The target is a MoaD/ThiS family protein from Kocuria, and the sequence shown may be one domain of it.

Target sequence: MTVHYFAAAKAARGVETEELDISDLGNGSPTTLADVLAHLGSAHTEGRASGKTLTEVFARCTFLVDGTSSRREDAVPSTGRLDIMPPFAGG

Starting nanobody, the first template, numbered sequentially along the chain: QVQLQESGGGLVQAGGSLRLSCAASGTISIILAMGWYRQAPGKEREFVAAIDNDGSTAYADSVKGRFTISRDNAKNTVYLQMNSLKPEDTAVYYCAVEILDYEIDEFLFYWGQGTQVTVSS

Structure prediction before any mutation:
């Protein structure tokens, strides 16, 4: 799948996009958004911007899978697009 | 401190178009992204569109192909061109911005007071 990083997530990761093979991240189960985020956070532990790690930034992000807001427990497709967005949720 | 000023909302017939604008002002370190959310009465606020500082965009599936987000970095302004409007697009539209504040070394976000868009059938 293609991962697109926006704003603080892009600053924390240091790239705008990357291709990610998620086929084995679910460890025999369908890969979830949580599995993808855990993998990305463990693979990229540097505090690139403001000393914040990618995992720390993820805690406040909004996630779109193929343009639809998704929760961490939702399954994600291997060929889709993941947008890691700023925390523009209300409140 | 960052201030957001939305404009361009109003009443429009179905099939019509509107262009929303949002200007950011105040003490701004670095704008990372600007975007739009909307909230219809009795519903949760939902994502509409965003554009970051290098021009990358994202859209909610419900508006893809009809709405276009753009920016003018010199003016710290984001625009939302809304075409082929439908009654279900009726909502208060909120501008939002994420910045990196160098003084406190933090990612901060701000959003505006909103502008009403009403699409009549």
């Amino acid at each position: 799948m293609t991962v697109h990083y926006f704003a603080a997530a892009k600053a924390a990761r240091g790239v705008e996009t990357e291709e990610l093979d998620i086929s084995d991240l679910g460890n025999g189960s369908p890969t979830t958004l949580a599995d993808v985020l855990a993998h990305l956070g463990s693979a990229h532990t540097e505090g690139r911007a403001s000393g914040k790690t990618l995992t720390e930034v993820f805690a406040r992000c909004t996630f779109l899978v193929d343009g639809t807001s998704s929760r961490r427990e939702d399954a994600v497709p291997s060929t889709g697009r993941l947008d890691i967005m700023p925390p523009f949720a209300g409140g | 401190q960052v201030q957001l000023q939305e404009s361009g909302g109003g009443l429009v017939q179905a099939g019509g178009s509107l262009r929303l604008s949002c200007a950011a002002s105040g003490t701004i370190s670095i704008i990372l992204a600007m975007g739009w959310y909307r909230q219809a009465p009795g519903k949760e606020r939902e994502f509409v569109a965003a554009i970051d500082n290098d021009g990358s965009t994202a859209y909610a599936d419900s508006v893809k192909g009809r709405f276009t987000i753009s920016r003018d970095n010199a003016k710290n302004t984001v625009y939302l061109q809304m075409n082929s409007l439908k009654p279900e697009d009726t909502a208060v539209y909120y501008c939002a911005v994420e910045i990196l504040d160098y003084e406190i070394d933090e990612f901060l976000f701000y959003w505006g007071q909103g502008t009403q868009v009403t699409v009549s059938s």

Structures and effects on binding alike are computed, not measured: each effect comes from comparing how a structure prediction model rates the interface of a mutant with that of its template.

The first mutant carries two changes, A58V in CDR2 and F107Y in CDR3. In the template, the binder's Ala58 rests against the target's Phe6 and Met85, while Phe107 lies across a wider patch made of the target's Ala8, Ala11, Ala49, Lys52 and Val57. With the template as the baseline, the pair keeps predicted affinity for the target at about baseline, so the template stays as it is. Val58 keeps both of its neighbors and also reaches the target's Asp83. Tyr107 gains a hydrogen bond to the target's Ser50 but gives up Ala11, Ala49 and Val57. A plausible reading is that the new polar contact offsets the lost hydrophobic ones, though the two changes cannot be separated.

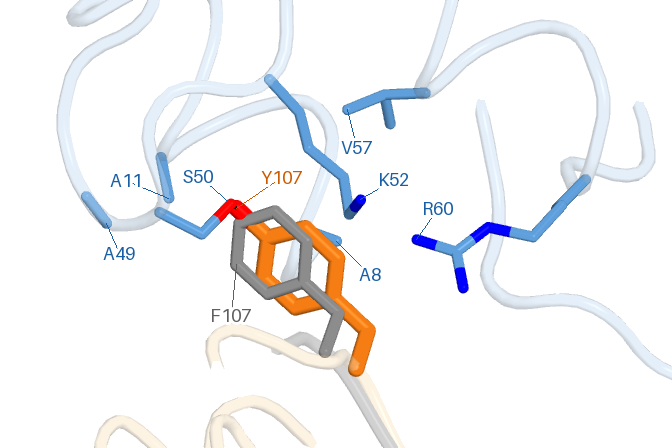
F107Y, with the old side chain in gray, the new one in orange and target residues including Ala8, Ala11, Ser50 and Lys52 in blue. These views use one predicted model apiece and draw its polar contacts as dashes; only those that persist from model to model count as bonds in the text.

The next mutant combines D54E in CDR2 with E98L and D105H in CDR3. Asp54 forms a salt bridge with the target's Lys10 but also sits close to the like-charged Glu16. Glu98 hydrogen-bonds to the backbone of the target's Ala8 and lies against Pro86, and Asp105 both touches and hydrogen-bonds to Ser50. After the three changes, the predicted affinity for the target is far lower, and the template is kept. The model offers no trustworthy placement for the new side chains, so there are no contacts to explain the drop. One likely contributor is E98L, since leucine's nonpolar side chain cannot make the hydrogen bond that glutamate makes.

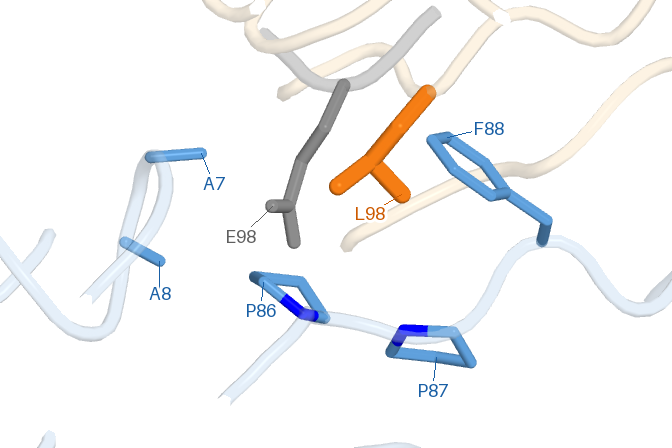
E98L, shown with the target's Ala7, Ala8, Pro86, Pro87 and Phe88.

Two changes to methionine follow: A33M in CDR1 and F109M in CDR3. Ala33 is a small side chain against the target's Ala7, and Phe109 lies against Pro87. Looking at A33M and F109M together, the predicted binding verdict is favorable, and this mutant becomes the template. Both methionines now rest against the target's Pro86. Methionine is long, flexible and nonpolar, which probably suits this hydrophobic surface, but the run does not show how much each change contributes.

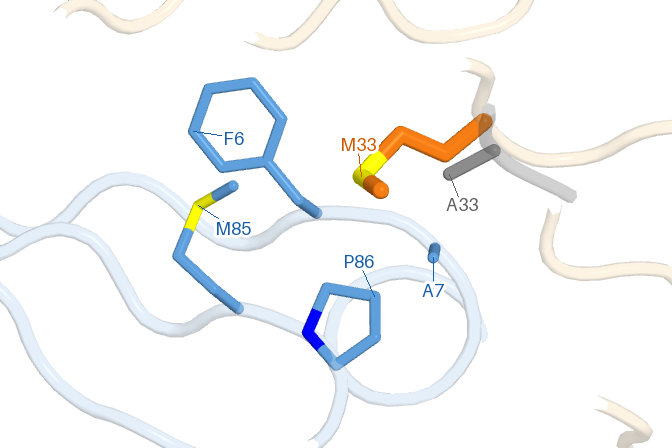
A33M, shown with the target's Phe6, Ala7, Met85 and Pro86.

From this new template, the next mutant takes D54T and S56P in CDR2 and Y102P in CDR3. Asp54 still pairs with the target's Lys10 while lying near Glu16. Ser56 touches Phe6 and hydrogen-bonds to Glu16. Tyr102 has no steady contact with the target. Of the two, the template and the mutant, the better predicted binder is the mutant, which is carried forward. Thr54 now hydrogen-bonds to both Lys10 and Glu16, whereas Pro56 keeps only slight contact with Phe6 and Glu16, and Pro102 still touches nothing steadily. Replacing the acid at 54 removes a negative charge from beside Glu16, which may help, but the three changes came together and none can be credited alone.

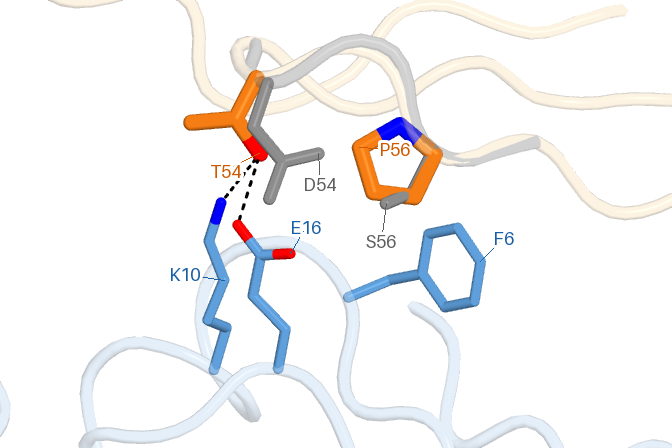
D54T and S56P, shown with the target's Phe6, Lys10 and Glu16.

A single change comes next, A58T in CDR2. Ala58 again sits against the target's Phe6 and Met85. With the template as the baseline, A58T greatly raises predicted affinity for the target, and the mutant becomes the new template. Thr58 keeps both hydrophobic neighbors and adds a hydrogen bond to the target's Asp83. Its hydroxyl is the likely advantage: valine, of similar size but without a hydroxyl, brought no clear gain here when it was paired with F107Y. Other contacts shift as well. The binder's Tyr37 now meets Ala89, Ala50 meets Phe88, and Trp111 hydrogen-bonds to the backbone of Phe88, while Asn53 loses a hydrogen bond to Lys10.

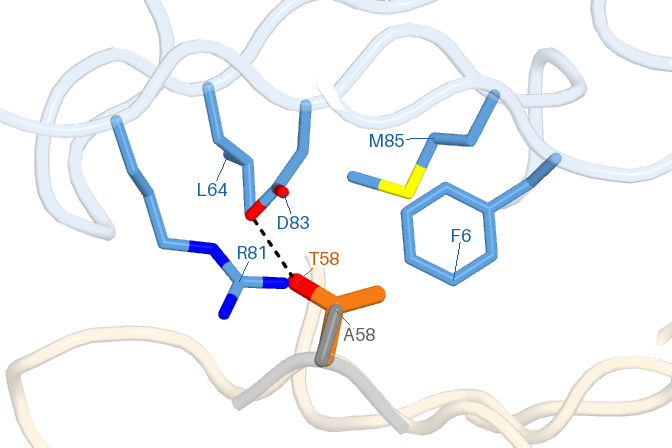
A58T, shown with the target's Phe6, Leu64, Arg81, Asp83 and Met85.

The next mutant returns to position 54 with T54P alone. Thr54 holds hydrogen bonds to the target's Lys10 and Glu16. After T54P, the predicted affinity for the target is far lower, so the template stands. Pro54 makes only a glancing contact with Lys10. Proline's side chain has no polar group to replace threonine's hydroxyl, which probably accounts for much of the loss. The backbone of Asn53 gains a hydrogen bond to Lys10, but this evidently does not compensate.

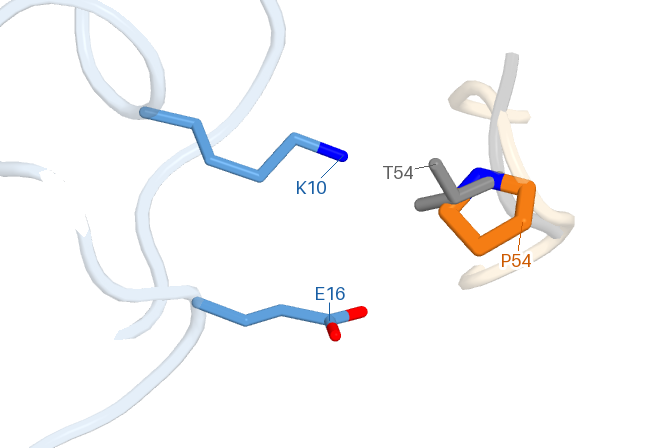
T54P, shown with the target's Lys10 and Glu16.

Three changes are then made at once: L32F in CDR1, and E98A and F107W in CDR3. Leu32 rests against the target's Ala7, Glu98 hydrogen-bonds to the backbone of Ala8 and touches Pro86, and Phe107 covers Ala8, Ala11 and Ala49. Looking at the three together, the predicted binding verdict is strongly unfavorable, and the template is retained. Phe32 has only slight contact with Ala7. Ala98 loses its hydrogen bond and sits against Phe88 instead, while Trp107 trades Ala11 and Ala49 for Ala7 and Pro87. The bulk of tryptophan may be hard to fit where phenylalanine sat, though the trial does not isolate it.

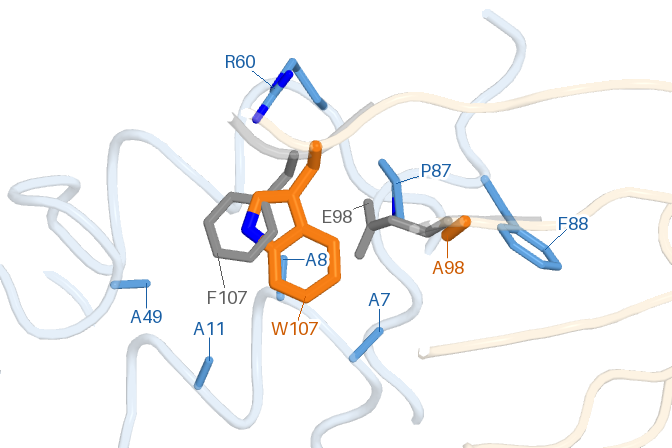
F107W and E98A, shown with target residues including Ala8, Ala11, Ala49, Pro87 and Phe88.

The next mutant joins Y59A in CDR2 with E98R and E106Q in CDR3. Tyr59 lightly touches the target's Leu64 and Gly67, Glu98 makes its usual contacts with Ala8 and Pro86, and Glu106 forms a salt bridge with Lys52. Of the two, the better predicted binder is the template, by a wide margin. The new side chains have no reliable modelled position. Both CDR3 changes remove a negative charge, and neutral Gln106 could not form a salt bridge with Lys52, a probable part of the cost.

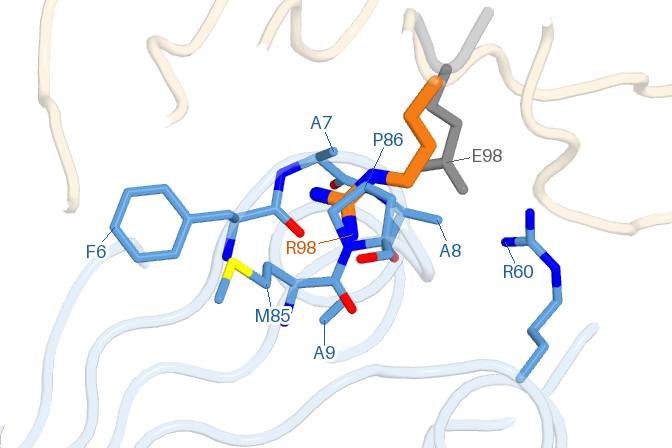
E98R, with the mutant laid onto the earlier design's pose, near target residues including Ala7, Ala8, Arg60 and Pro86.

Two CDR1 changes come next, M33G and G35Y. Met33 now contacts four target residues, Phe6, Ala7, Pro86 and Phe88, while Gly35 only grazes Phe88. With the template as the baseline, the pair greatly lowers predicted affinity for the target, and the template remains. Gly33 makes no steady contact; Tyr35 reaches Met85 and Pro86. Glycine has no side chain to cover the hydrophobic surface that methionine covered, and the new tyrosine seems not to make up for it.

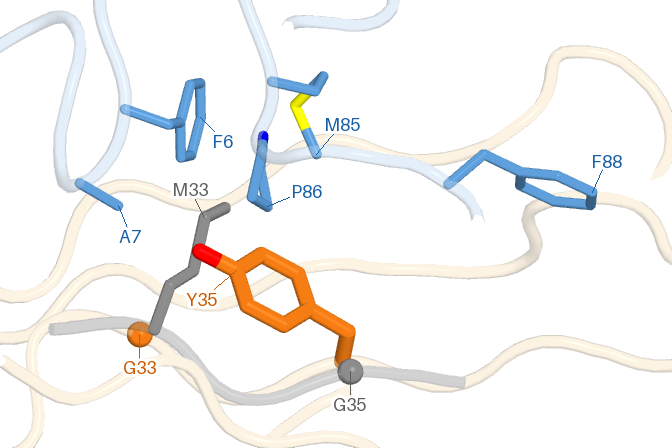
M33G and G35Y, shown with the target's Phe6, Ala7, Met85, Pro86 and Phe88.

D105R, in CDR3, is tried alone. Asp105 touches the target's Ser50 and hydrogen-bonds to it. After D105R, the predicted affinity for the target is far lower, and the template is unchanged. Arg105 still lies against Ser50 but without the hydrogen bond. The loss of that bond, along with the switch from a small negative side chain to a long positive one, is the likely cause. Contacts farther away also weaken, including the hydrogen bond from the binder's Trp111 to the backbone of Phe88.

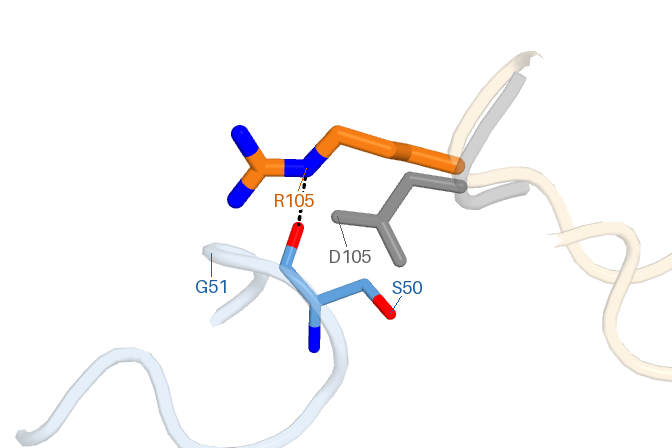
D105R, shown with the target's Ser50 and Gly51.

The next mutant pairs G35V in CDR1 with D52R in CDR2. Gly35 has its light contact with the target's Phe88. Asp52 is busier: it touches Phe6, hydrogen-bonds to the backbone of Ala7 and forms a salt bridge with Lys10. Looking at G35V and D52R, the predicted binding verdict is strongly unfavorable, so the template is kept. Neither new side chain is placed with confidence. Arginine at 52 would bring a positive charge toward the positive Lys10, a likely source of trouble, but G35V may contribute too.

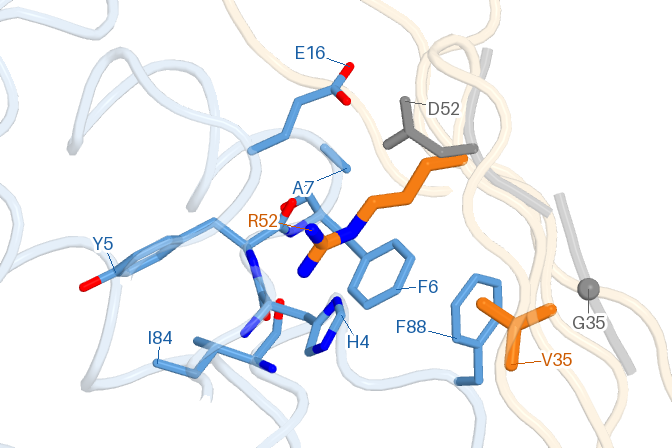
D52R and G35V, with the mutant laid onto the earlier design's pose, near target residues including Phe6, Ala7, Glu16 and Phe88.

P56S in CDR2 is now combined with E98Q in CDR3. Pro56 only skims the target's Phe6 and Glu16, while Glu98 keeps its hydrogen bond to the backbone of Ala8 and its contact with Pro86. Of the two, the better predicted binder is again the template, by a large margin. Ser56 actually gains contacts, touching Phe6 and hydrogen-bonding to Lys10 and Glu16. Gln98 stays against Pro86 but loses the bond to Ala8. That loss, together with glutamate's charge, may outweigh the gains at 56.

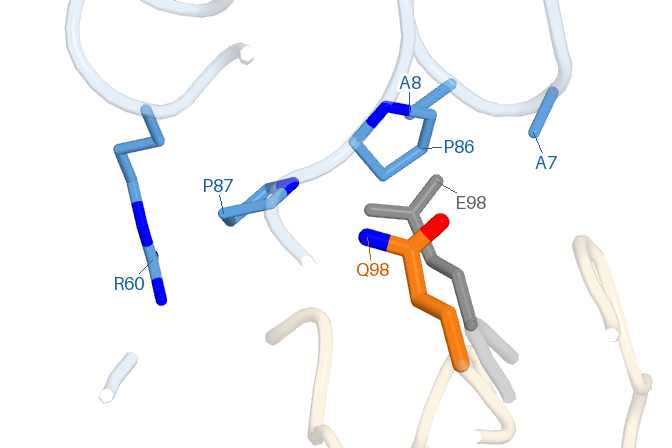
E98Q, shown with the target's Ala7, Ala8, Arg60, Pro86 and Pro87.

The next pair is L32V in CDR1 and T57N in CDR2. Leu32 rests against the target's Ala7, and Thr57 has faint contact with Phe6 and Arg81. With the template as the baseline, the pair greatly lowers predicted affinity for the target, and the template stays. No dependable contacts are modelled for either new residue, so the cause is unclear; valine's shorter side chain may reach Ala7 less well.

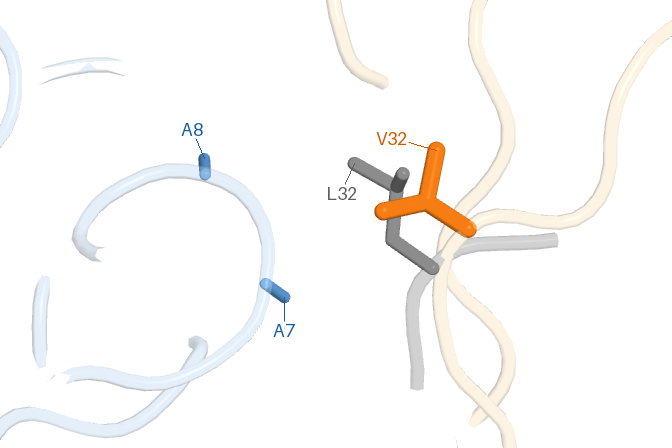
L32V, shown with the target's Ala7 and Ala8.

Three CDR2 changes follow: A50V, D52G and Y59M. Ala50 sits against the target's Phe88, Asp52 contacts Phe6, Ala7 and Lys10 as before, and Tyr59 brushes Leu64 and Gly67. After these changes, the predicted affinity for the target is far lower, and the template holds. The new side chains again lack a reliable position. Glycine at 52 cannot supply the negative charge that pairs with Lys10, a reasonable partial explanation for a result shared by three changes.

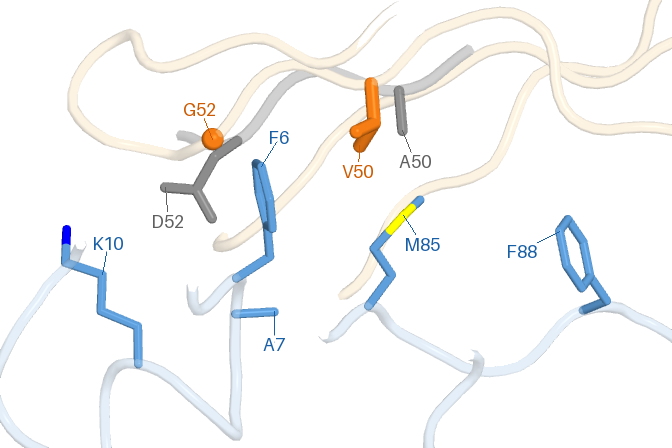
D52G and A50V, shown with the target's Phe6, Ala7, Lys10, Met85 and Phe88.

E98D is tested by itself in CDR3. Glu98 hydrogen-bonds to the backbone of the target's Ala8 and lies against Pro86. Looking at E98D, the predicted binding verdict is strongly unfavorable, and the template is retained. Asp98 still touches Pro86, but the hydrogen bond to Ala8 is gone. Aspartate has the same charge as glutamate and a shorter side chain, so length is probably what matters here.

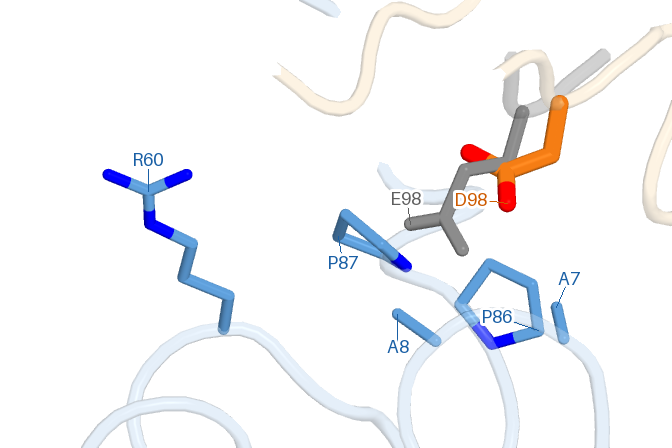
E98D, shown with the target's Ala7, Ala8, Arg60, Pro86 and Pro87.

Another mutant carries L32N and G35L in CDR1 and F107P in CDR3. Leu32 rests against the target's Ala7, Gly35 grazes Phe88, and Phe107 covers Ala8, Ala11 and Ala49. Of the two, the better predicted binder is the template, by far. None of the new residues has a trustworthy placement. Proline lacks the aromatic ring that phenylalanine lays over the alanines, which may be part of the reason.

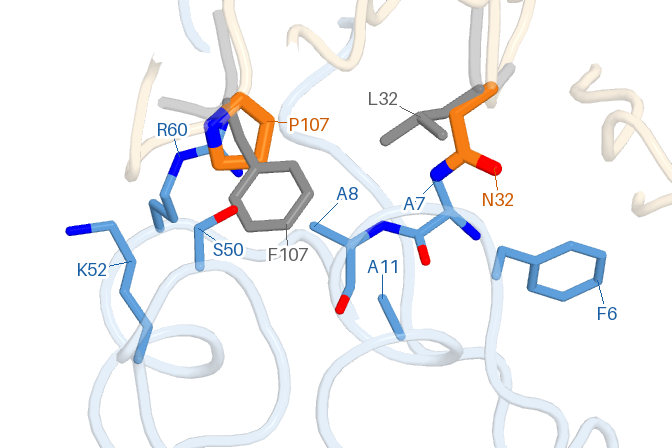
F107P and L32N, with the mutant laid onto the earlier design's pose, near target residues including Ala7, Ala8, Ala11 and Ser50.

That was the last mutant. The best design overall is the template set by A58T, which differs from the start by A33M, D54T, S56P, A58T, Y102P and F109M and is predicted to bind far better than the start.

Final nanobody: QVQLQESGGGLVQAGGSLRLSCAASGTISIILMMGWYRQAPGKEREFVAAIDNTGPTTYADSVKGRFTISRDNAKNTVYLQMNSLKPEDTAVYYCAVEILDPEIDEFLMYWGQGTQVTVSS

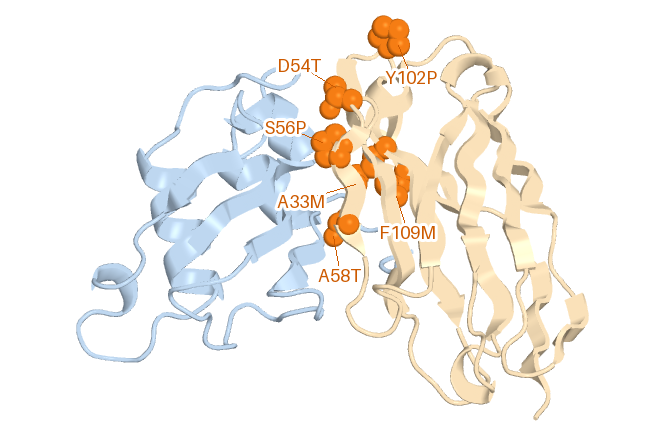
The whole final complex, with the target in pale blue, the binder in pale orange and the side chains that differ from the start as orange spheres.

For this target, the predictions favor a binder that joins a hydrophobic center to a few precisely placed polar contacts. The clearest lessons come from changes made alone. Position 58 wants a small side chain that can both touch Phe6 and Met85 and hydrogen-bond to Asp83, as threonine does. Position 54 wants a polar group for Lys10 and Glu16; threonine serves, and proline should be avoided. Position 105 wants aspartate facing Ser50, not arginine. Position 98 wants glutamate: even aspartate costs a great deal, and leucine, alanine, arginine and glutamine all appear in mutants that fare far worse, though always with other changes.

Other lessons are less certain because the changes came in groups. Methionine at 33 and 109 seems to suit the surface around Pro86 and Phe88, and glycine at 33 is best avoided. Aspartate at 52 and glutamate at 106 are worth keeping opposite Lys10 and Lys52. Phenylalanine at 107 suits the alanine patch; tyrosine may be tolerated, while tryptophan and proline look risky. Leucine at 32 and glycine at 35 are also safer left alone, since every mutant that altered either one is predicted to bind far worse.